Biochemist: The target is a bacterial 4,4'-diaponeurosporenoate glycosyltransferase, with the sequence: MTTISVVIPARNDAEMLGNCLEALARQTLRADEIVVVDNGSWDATAVVAQAAGARVVTEQTPGIPRAASAGYDAARGELIARLDADSVPPADWLRHAVRRFERDPSLSVLTGIGDFYGSTPLVHTLGRVIYLGGMLASMTPYLGHPPIFGSNFVMRRGVWEELAGEVHRTQREIHDDLDLSLHIKPWMRVEYDPEFRVGISARPFETASGLYRRVSWVVPTLRNHWPDDAPWARRAARRRWREEQQERRASA

The starting minibinder is: MTDEEKVALAFRGYLEARRRYLEALRRYEESGSPEDGVEFFLAFFALIVAEHIFVQSVVNAVRRARER

Structure prediction before any mutation:
């Protein structure tokens, strides 16, 4: 049986983390471990994690990129699954992921849709159709693969082992999932699965500061990859890799 | 400006950014040139900003309608 670690960065979010951990306790396939990264919380976040049987990793320096990377470094499973503290996975979430990776040895990263909750049906639907669906459609041509959504993805440990030294973990104000997406190599297959779902918070859309943060963090994230991972460089690298694969087949 | 007018303005901005992005993507796919890649990058960023502004305008309009 393929082993899976769940990594959850958390800061001052004890109640939402409790809900996430309860949803993980109801999984039809048990996680081999749950790693909660306590990112300098002063509330009951670490206590809630310990009570649920999670392994707590402390990262005192604030920032999701550093906390996420610390969690991936600590994870022991063959698969590393990522949730946010306010994610609510359905009961079949882990079983779905493990089956997909066992069925397809070529799969490197699986990511899926988030269903917004805690808002009106209109905002939920708008967020799903325009924001999540629109971002998938707009980012895929830029990246050359589907974007990895930080609230819901699973990767093979080997992917993290290749990328751990390259990600920009010490930069607090970047999108760690976009940064990871930009580091994906041509031989790493990323798949978006519309049936691989979690519930996610609509909180980022509810304040002007949340919107500003999301937009302003895009610039330094993309700048870190300019020009070496610019779209033309990524397109060229993917073309070269495909040509090398065809040449190997022709020589066999 | 009324909430409805703000939403309409943001939607027009989103549609314009989307048009720019799709044209830039097409040119880049045809040429592969650095110059078209730069425009593709700028259009991509502009679209992300416009999407966020539009969604925010709807969220705010719905919230304020409920408070009334």
């Amino acid at each position: 049986m393929t082993t899976i670690s769940v990594v959850i960065p958390a800061r001052n979010d004890a109640e939402m983390l409790g809900n996430c951990l309860e949803a993980l306790a109801r999984q039809t396939l048990r996680a081999d471990e749950i790693v909660v990264v306590d990112n300098g919380s002063w509330d009951a976040t670490a206590v809630v994690a310990q009570a649920a049987g999670a392994r707590v990793v402390t990262e005192q320096t604030p920032g999701i990129p550093r906390a996420a990377s610390a969690g991936y470094d600590a994870a022991r499973g063959e698969l590393i699954a990522r949730l946010d503290a306010d994610s609510v996975p359905p009961a079949d979430w882990l079983r779905h992921a493990v089956r997909r990776f066992e069925r397809d040895p070529s799969l490197s990263v699986l990511t899926g849709i988030g269903d917004f909750y805690g808002s009106t049906p209109l905002v939920h639907t708008l967020g799903r159709v325009i924001y999540l669906g629109g971002m998938l459609a707009s980012m895929t041509p830029y990246l050359g693969h589907p974007p990895i959504f930080g609230s819901n993805f699973v990767m093979r440990r080997g992917v993290w082992e290749e990328l751990a030294g390259e990600v920009h973990r010490t930069q607090r104000e970047i999108h760690d999932d976009l940064d990871l997406s930009l580091h994906i190599k041509p031989w790493m297959r990323v798949e978006y699965d519309p049936e691989f779902r979690v519930g996610i918070s609509a909180r980022p859309f509810e304040t002007a500061s949340g919107l500003y943060r999301r937009v302003s963090w895009v610039v330094p994230t993309l700048r870190n990859h300019w020009p070496d991972d610019a779209p033309w460089a990524r397109r060229a690298a993917r073309r070269r890799w495909r040509e090398e694969q065809q040449e190997r087949r022709a020589s066999a | 400006m009324t909430d409805e007018e703000k939403v309409a303005l943001a939607f027009r901005g989103y549609l314009e950014a989307r048009r720019r992005y799709l044209e830039a993507l097409r040119r880049y796919e045809e040429s592969g040139s650095p110059e078209d890649g730069v425009e593709f990058f700028l259009a991509f960023f502009a679209l992300i900003v416009a999407e966020h502004i539009f969604v925010q305008s709807v969220v705010n309009a719905v919230r304020r309608a409920r408070e009334r």

Where does it sit?

Structural biologist: Its two helices lie against a mostly helical, largely nonpolar site, roughly target residues 120–142 and 205–235. The structures and binding outcomes are all predicted, not measured. Each design is compared with the baseline, the best one so far.

Biochemist: What does the swap E51I do?

Structural biologist: E51, on the binder's second helix, only grazes target G134, M135 and S138. Predicted binding is improved, and E51I enters the baseline. I51 rests against target Y131 and G134, while binder Y14 and I48 gain contact with target I130 and M135, respectively. This greasy patch probably prefers hydrocarbon to a charge.

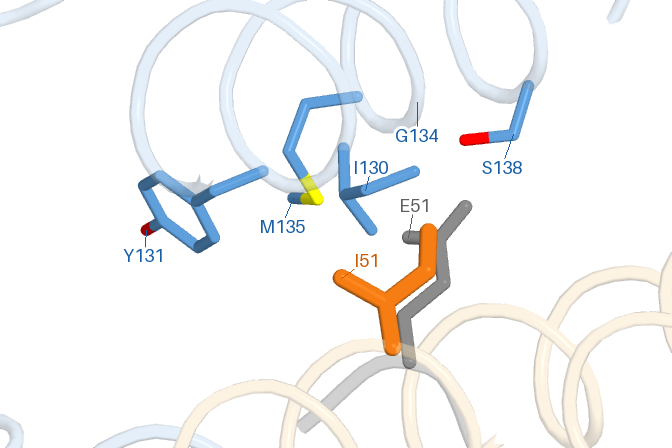
E51I, with the old side chain gray, the new one orange, and target I130, Y131, G134, M135 and S138 blue. Only one of the repeated predictions is pictured each time, with dashes for its possible hydrogen bonds; the text goes by what most predictions agree on, which may be fewer bonds.

Biochemist: And Y21T, on the first helix?

Structural biologist: Y21 lies against target S138 and hydrogen-bonds to its backbone. The swap is strongly disfavored by the calculation. No reliable binding arrangement emerges, perhaps because threonine's hydroxyl cannot reach as far as tyrosine's.

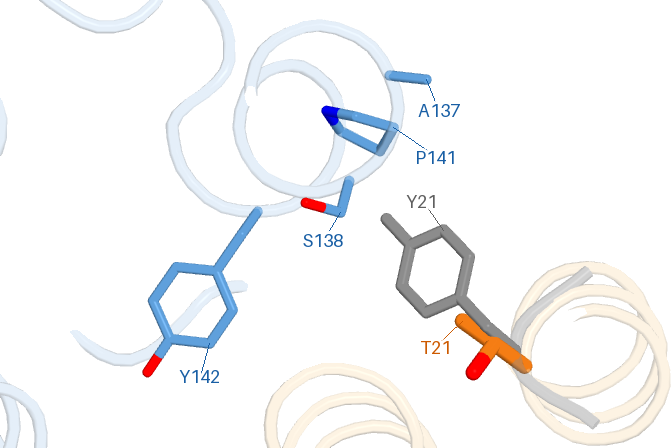
Y21T laid onto the baseline's pose, beside target A137, S138, P141 and Y142.

Biochemist: What about Y28I?

Structural biologist: Farther along that helix, Y28 contacts target P231, W232 and R235, and hydrogen-bonds to the W232 backbone. This design is a poorer predicted binder. I28 keeps only the packing with W232, and binder F40 and F41 lose contacts too. Tyrosine's reach and hydroxyl likely help seat this end.

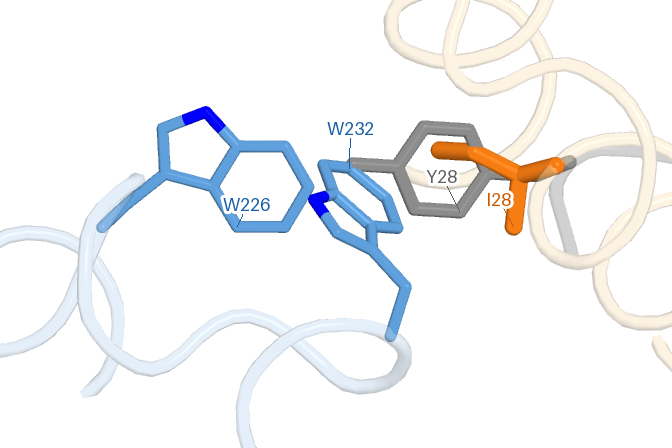
Y28I near target W226 and W232, with the old binder laid onto the new pose.

Biochemist: How does F45L fare?

Structural biologist: F45, on the second helix, meets target V218 and V219. Predicted binding is unchanged, so F45 stays. Leucine merely brushes target V218 and L222, suggesting that the ring's packing adds little.

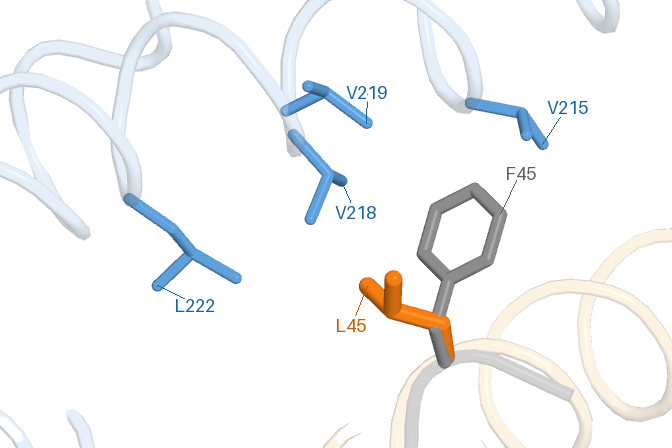
F45L beside target V215, V218, V219 and L222.

Biochemist: Suppose F44N and I51L come together?

Structural biologist: F44, mid-interface, touches target S138, M139, Y142 and L222, while I51 touches Y131 and G134. The pair is predicted to be neutral and isn't kept. N44 contacts only S138 but hydrogen-bonds to its backbone, and L51 adds target I130 and M135. Gains may offset losses, though the two effects can't be separated.

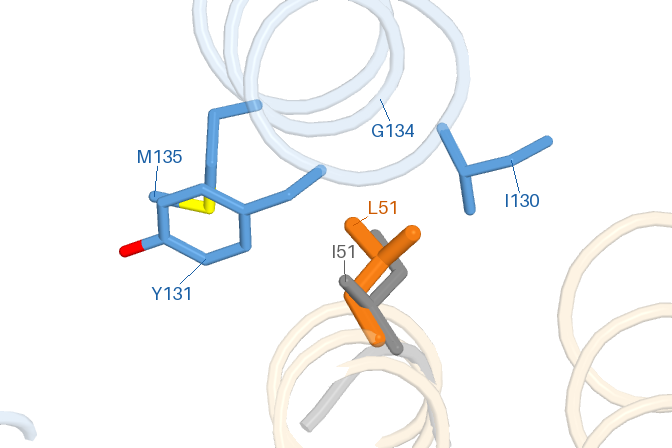
I51L among target I130, Y131, G134 and M135.

Biochemist: What happens with R66S?

Structural biologist: R66, near the binder's C-terminus, just reaches target T120. Predicted binding is unchanged, as is the baseline. Serine makes no lasting contact, and there was apparently little to lose.

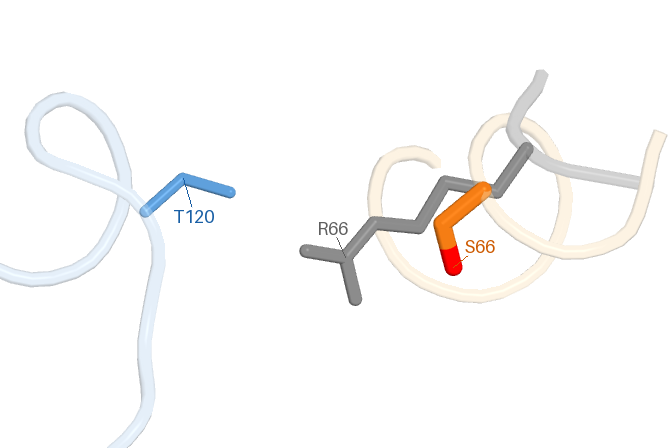
R66S near target T120.

Biochemist: And Y21I combined with F44I?

Structural biologist: Y21 supplies the hydrogen bond to target S138, and F44 covers S138, M139, Y142 and L222. The combination is computed to be highly unfavorable. With no trustworthy pose, the contacts can't explain it, and this design alone can't assign blame to either swap.

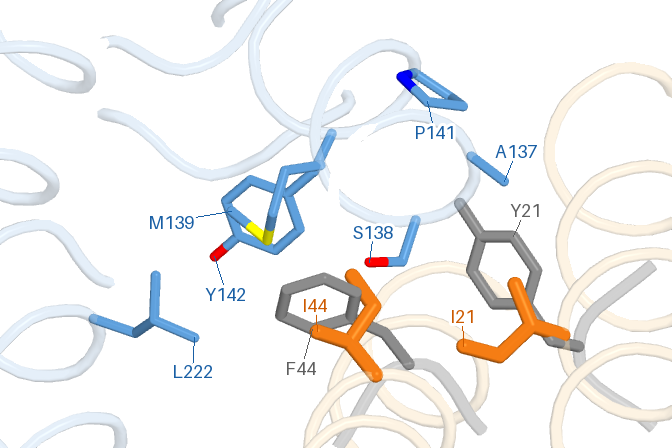
Y21I and F44I with target A137, S138, M139, P141, Y142 and L222.

Biochemist: What does R63N do?

Structural biologist: R63, late in the second helix, skims target E206. The swap is predicted to be neutral and is left out. Asparagine has no stable partner on the target, so the opposite charges probably contributed little.

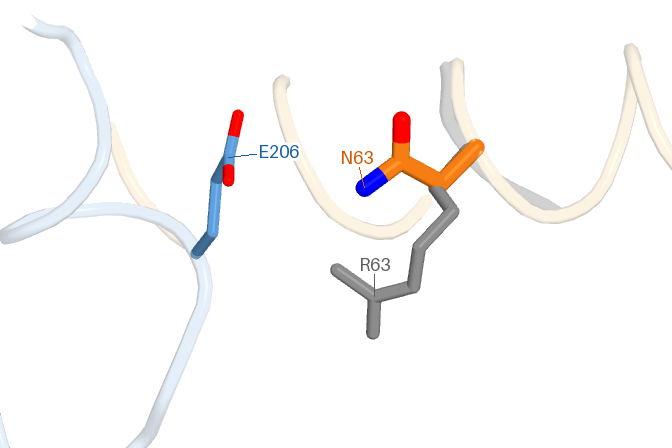
R63N near target E206.

Biochemist: How about V55F?

Structural biologist: In the baseline, V55 on the second helix touches target Y131 and F205. The design is a far better predicted binder and becomes the baseline. F55 keeps both partners and adds target F116, V123, L126 and G127, although binder F44 loses target L222. The ring seems to fill a hydrophobic pocket that valine leaves mostly empty.

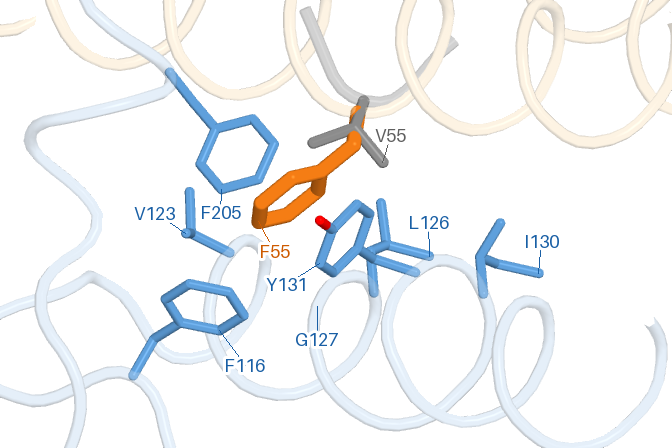
V55F among target F116, V123, L126, G127, I130, Y131 and F205.

Biochemist: And next door, F54L?

Structural biologist: F54 lies across target L126 and I130. Predicted binding is reduced. Leucine holds only I130, and binder Q56 loses a hydrogen bond to the target's F205 backbone, though binder R66 settles against target T120. The smaller side chain probably covers this surface less well.

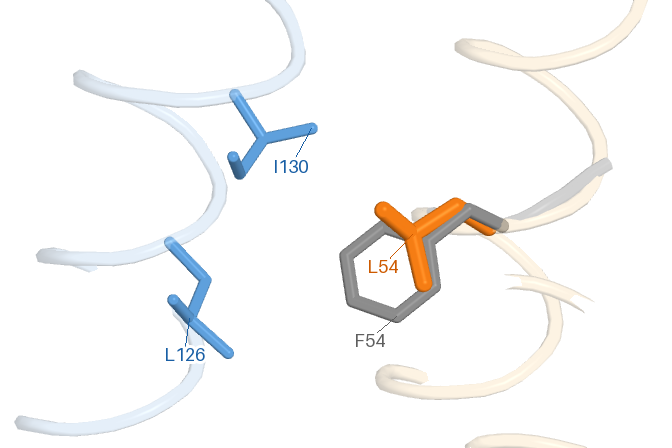
F54L beside target L126 and I130.

Biochemist: What comes of Y14L?

Structural biologist: Y14, on the first helix, leans on target I130. The calculation is indifferent, so Y14 stays. Leucine hardly reaches I130, but contacts appear elsewhere, including binder F44 with target L222 and binder L47 with target S138, which may compensate.

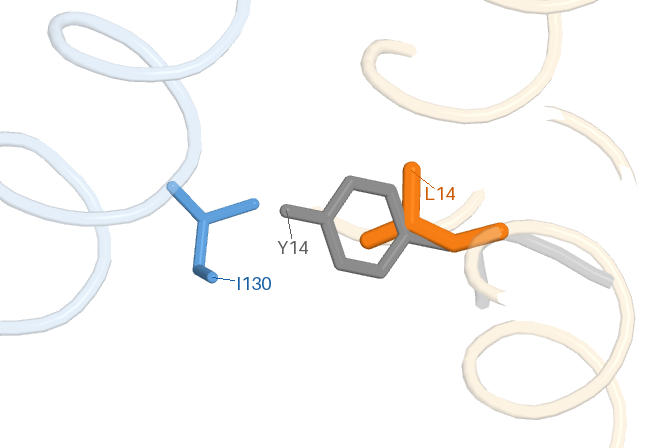
Y14L beside target I130.

Biochemist: And L25V?

Structural biologist: L25, between the binder's Y21 and Y28, sits on target P141. The swap is predicted to be deleterious. Valine still touches P141, and binder Y21 and L47 gain contacts, but Y28 loses target P231. A shorter, beta-branched residue may shift the helix, though the contacts give no clear explanation.

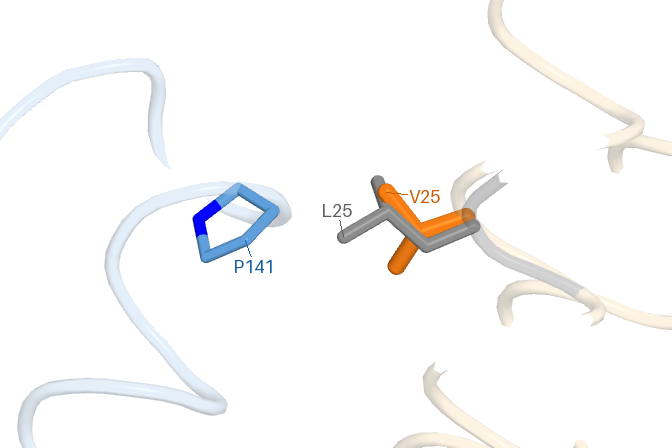
L25V beside target P141.

Biochemist: What if I48F accompanies I51V?

Structural biologist: Midway along the second helix, I48 contacts target M135 and M139, and I51 now contacts Y131, G134 and M135. Predicted binding is unchanged, and neither swap is kept. F48 meets target M135 and V218, while V51 retains only Y131. Extra bulk at one position might balance less at the other.

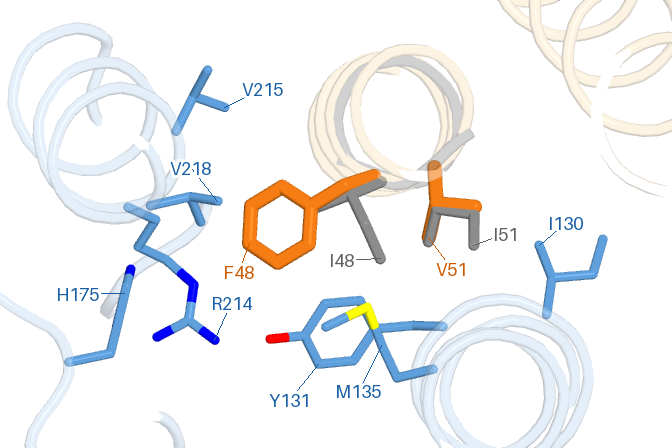
I48F and I51V with target I130, Y131, M135, H175, R214, V215 and V218.

Biochemist: How does R63K compare?

Structural biologist: R63 has only its glancing contact with target E206. The swap is computed to be neutral, and the baseline stands. Lysine grazes E206 too, and binder R66 gains target T120. As with asparagine, the position looks permissive.

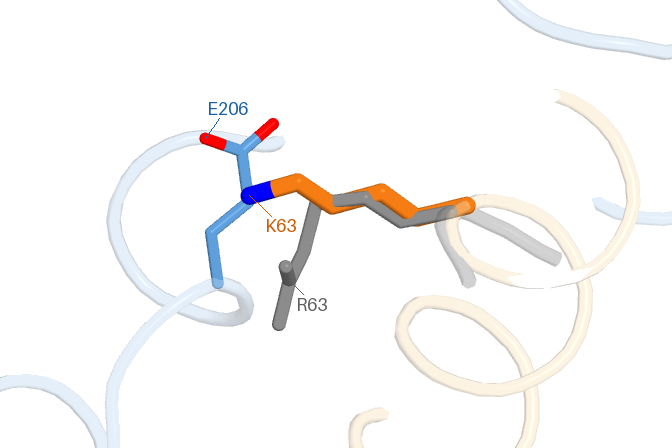
R63K near target E206.

Biochemist: What about Y21I by itself?

Structural biologist: Y21 still has its packing and backbone hydrogen bond at target S138. Predicted binding is greatly reduced. Isoleucine touches S138, but its side chain cannot make that bond. Taken with Y21T, this suggests the position needs a hydroxyl held out on a long, rigid ring.

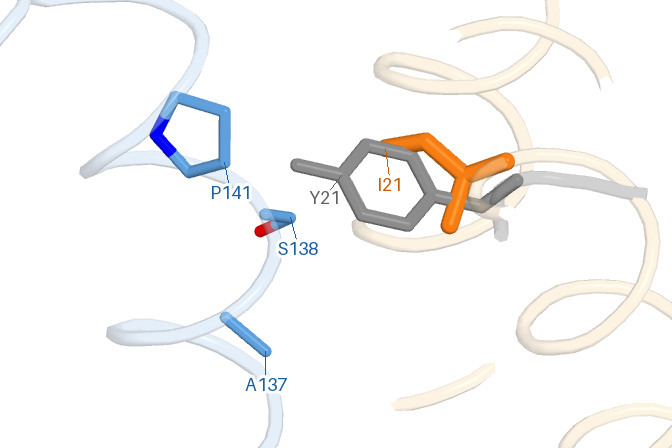
Y21I beside target A137, S138 and P141.

Biochemist: And F44M with F45L?

Structural biologist: F44 contacts target S138, M139 and Y142, and F45 contacts V218 and V219. The pair is favored by the calculation and joins the baseline. M44 keeps the same partners, while L45 lightly touches target V218 and L222. Binder P34 gains target W232, Y28 trades packing against target R235 for a hydrogen bond through its own backbone, and Q56 loses its bond to target F205. Flexible methionine may let the helices settle differently. F45L alone is neutral, which hints at M44, but that comparison uses an earlier baseline, so the credit stays with the pair.

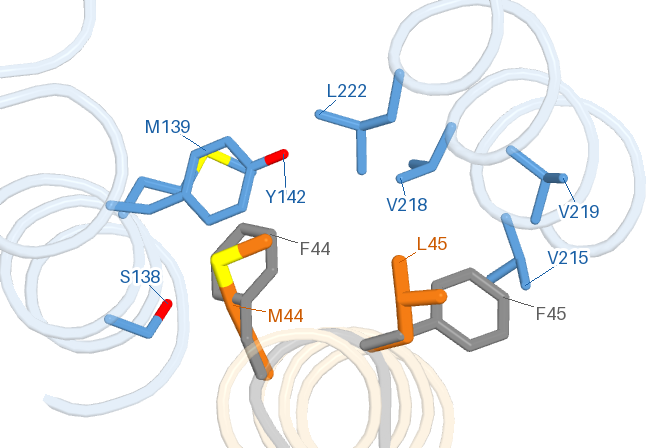
F44M and F45L with target S138, M139, Y142, V215, V218, V219 and L222.

Biochemist: Which design comes out best overall?

Structural biologist: The one carrying F44M, F45L, E51I and V55F. It is a far better predicted binder than the start, with a confidently modelled interface: MTDEEKVALAFRGYLEARRRYLEALRRYEESGSPEDGVEFFLAMLALIVAIHIFFQSVVNAVRRARER

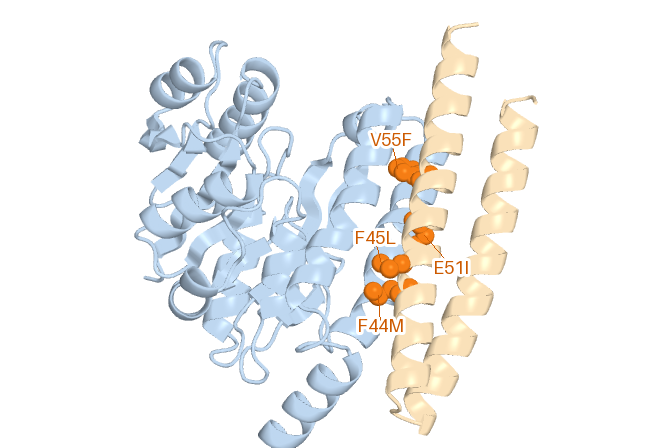
The final complex, with the target pale blue, the binder pale orange, and side chains that differ from the start as orange spheres.

Biochemist: So what does this target want from a binder?

Structural biologist: The predictions favor broad nonpolar coverage, anchored by hydrogen bonds to the target's backbone. On the binder's first helix, that means tyrosine at 21 for target S138, leucine at 25 for P141, and tyrosine at 28 for P231 and W232. On the second, they favor phenylalanine at 55 between target F116, Y131 and F205, another at 54 over L126 and I130, an aliphatic residue such as isoleucine at 51, and methionine at 44 paired with leucine at 45. Binder positions 14, 63 and 66 tolerate the swaps tried. The predictions argue against glutamate at 51 and against smaller side chains at 25, 28, 54 and especially 21 and 55.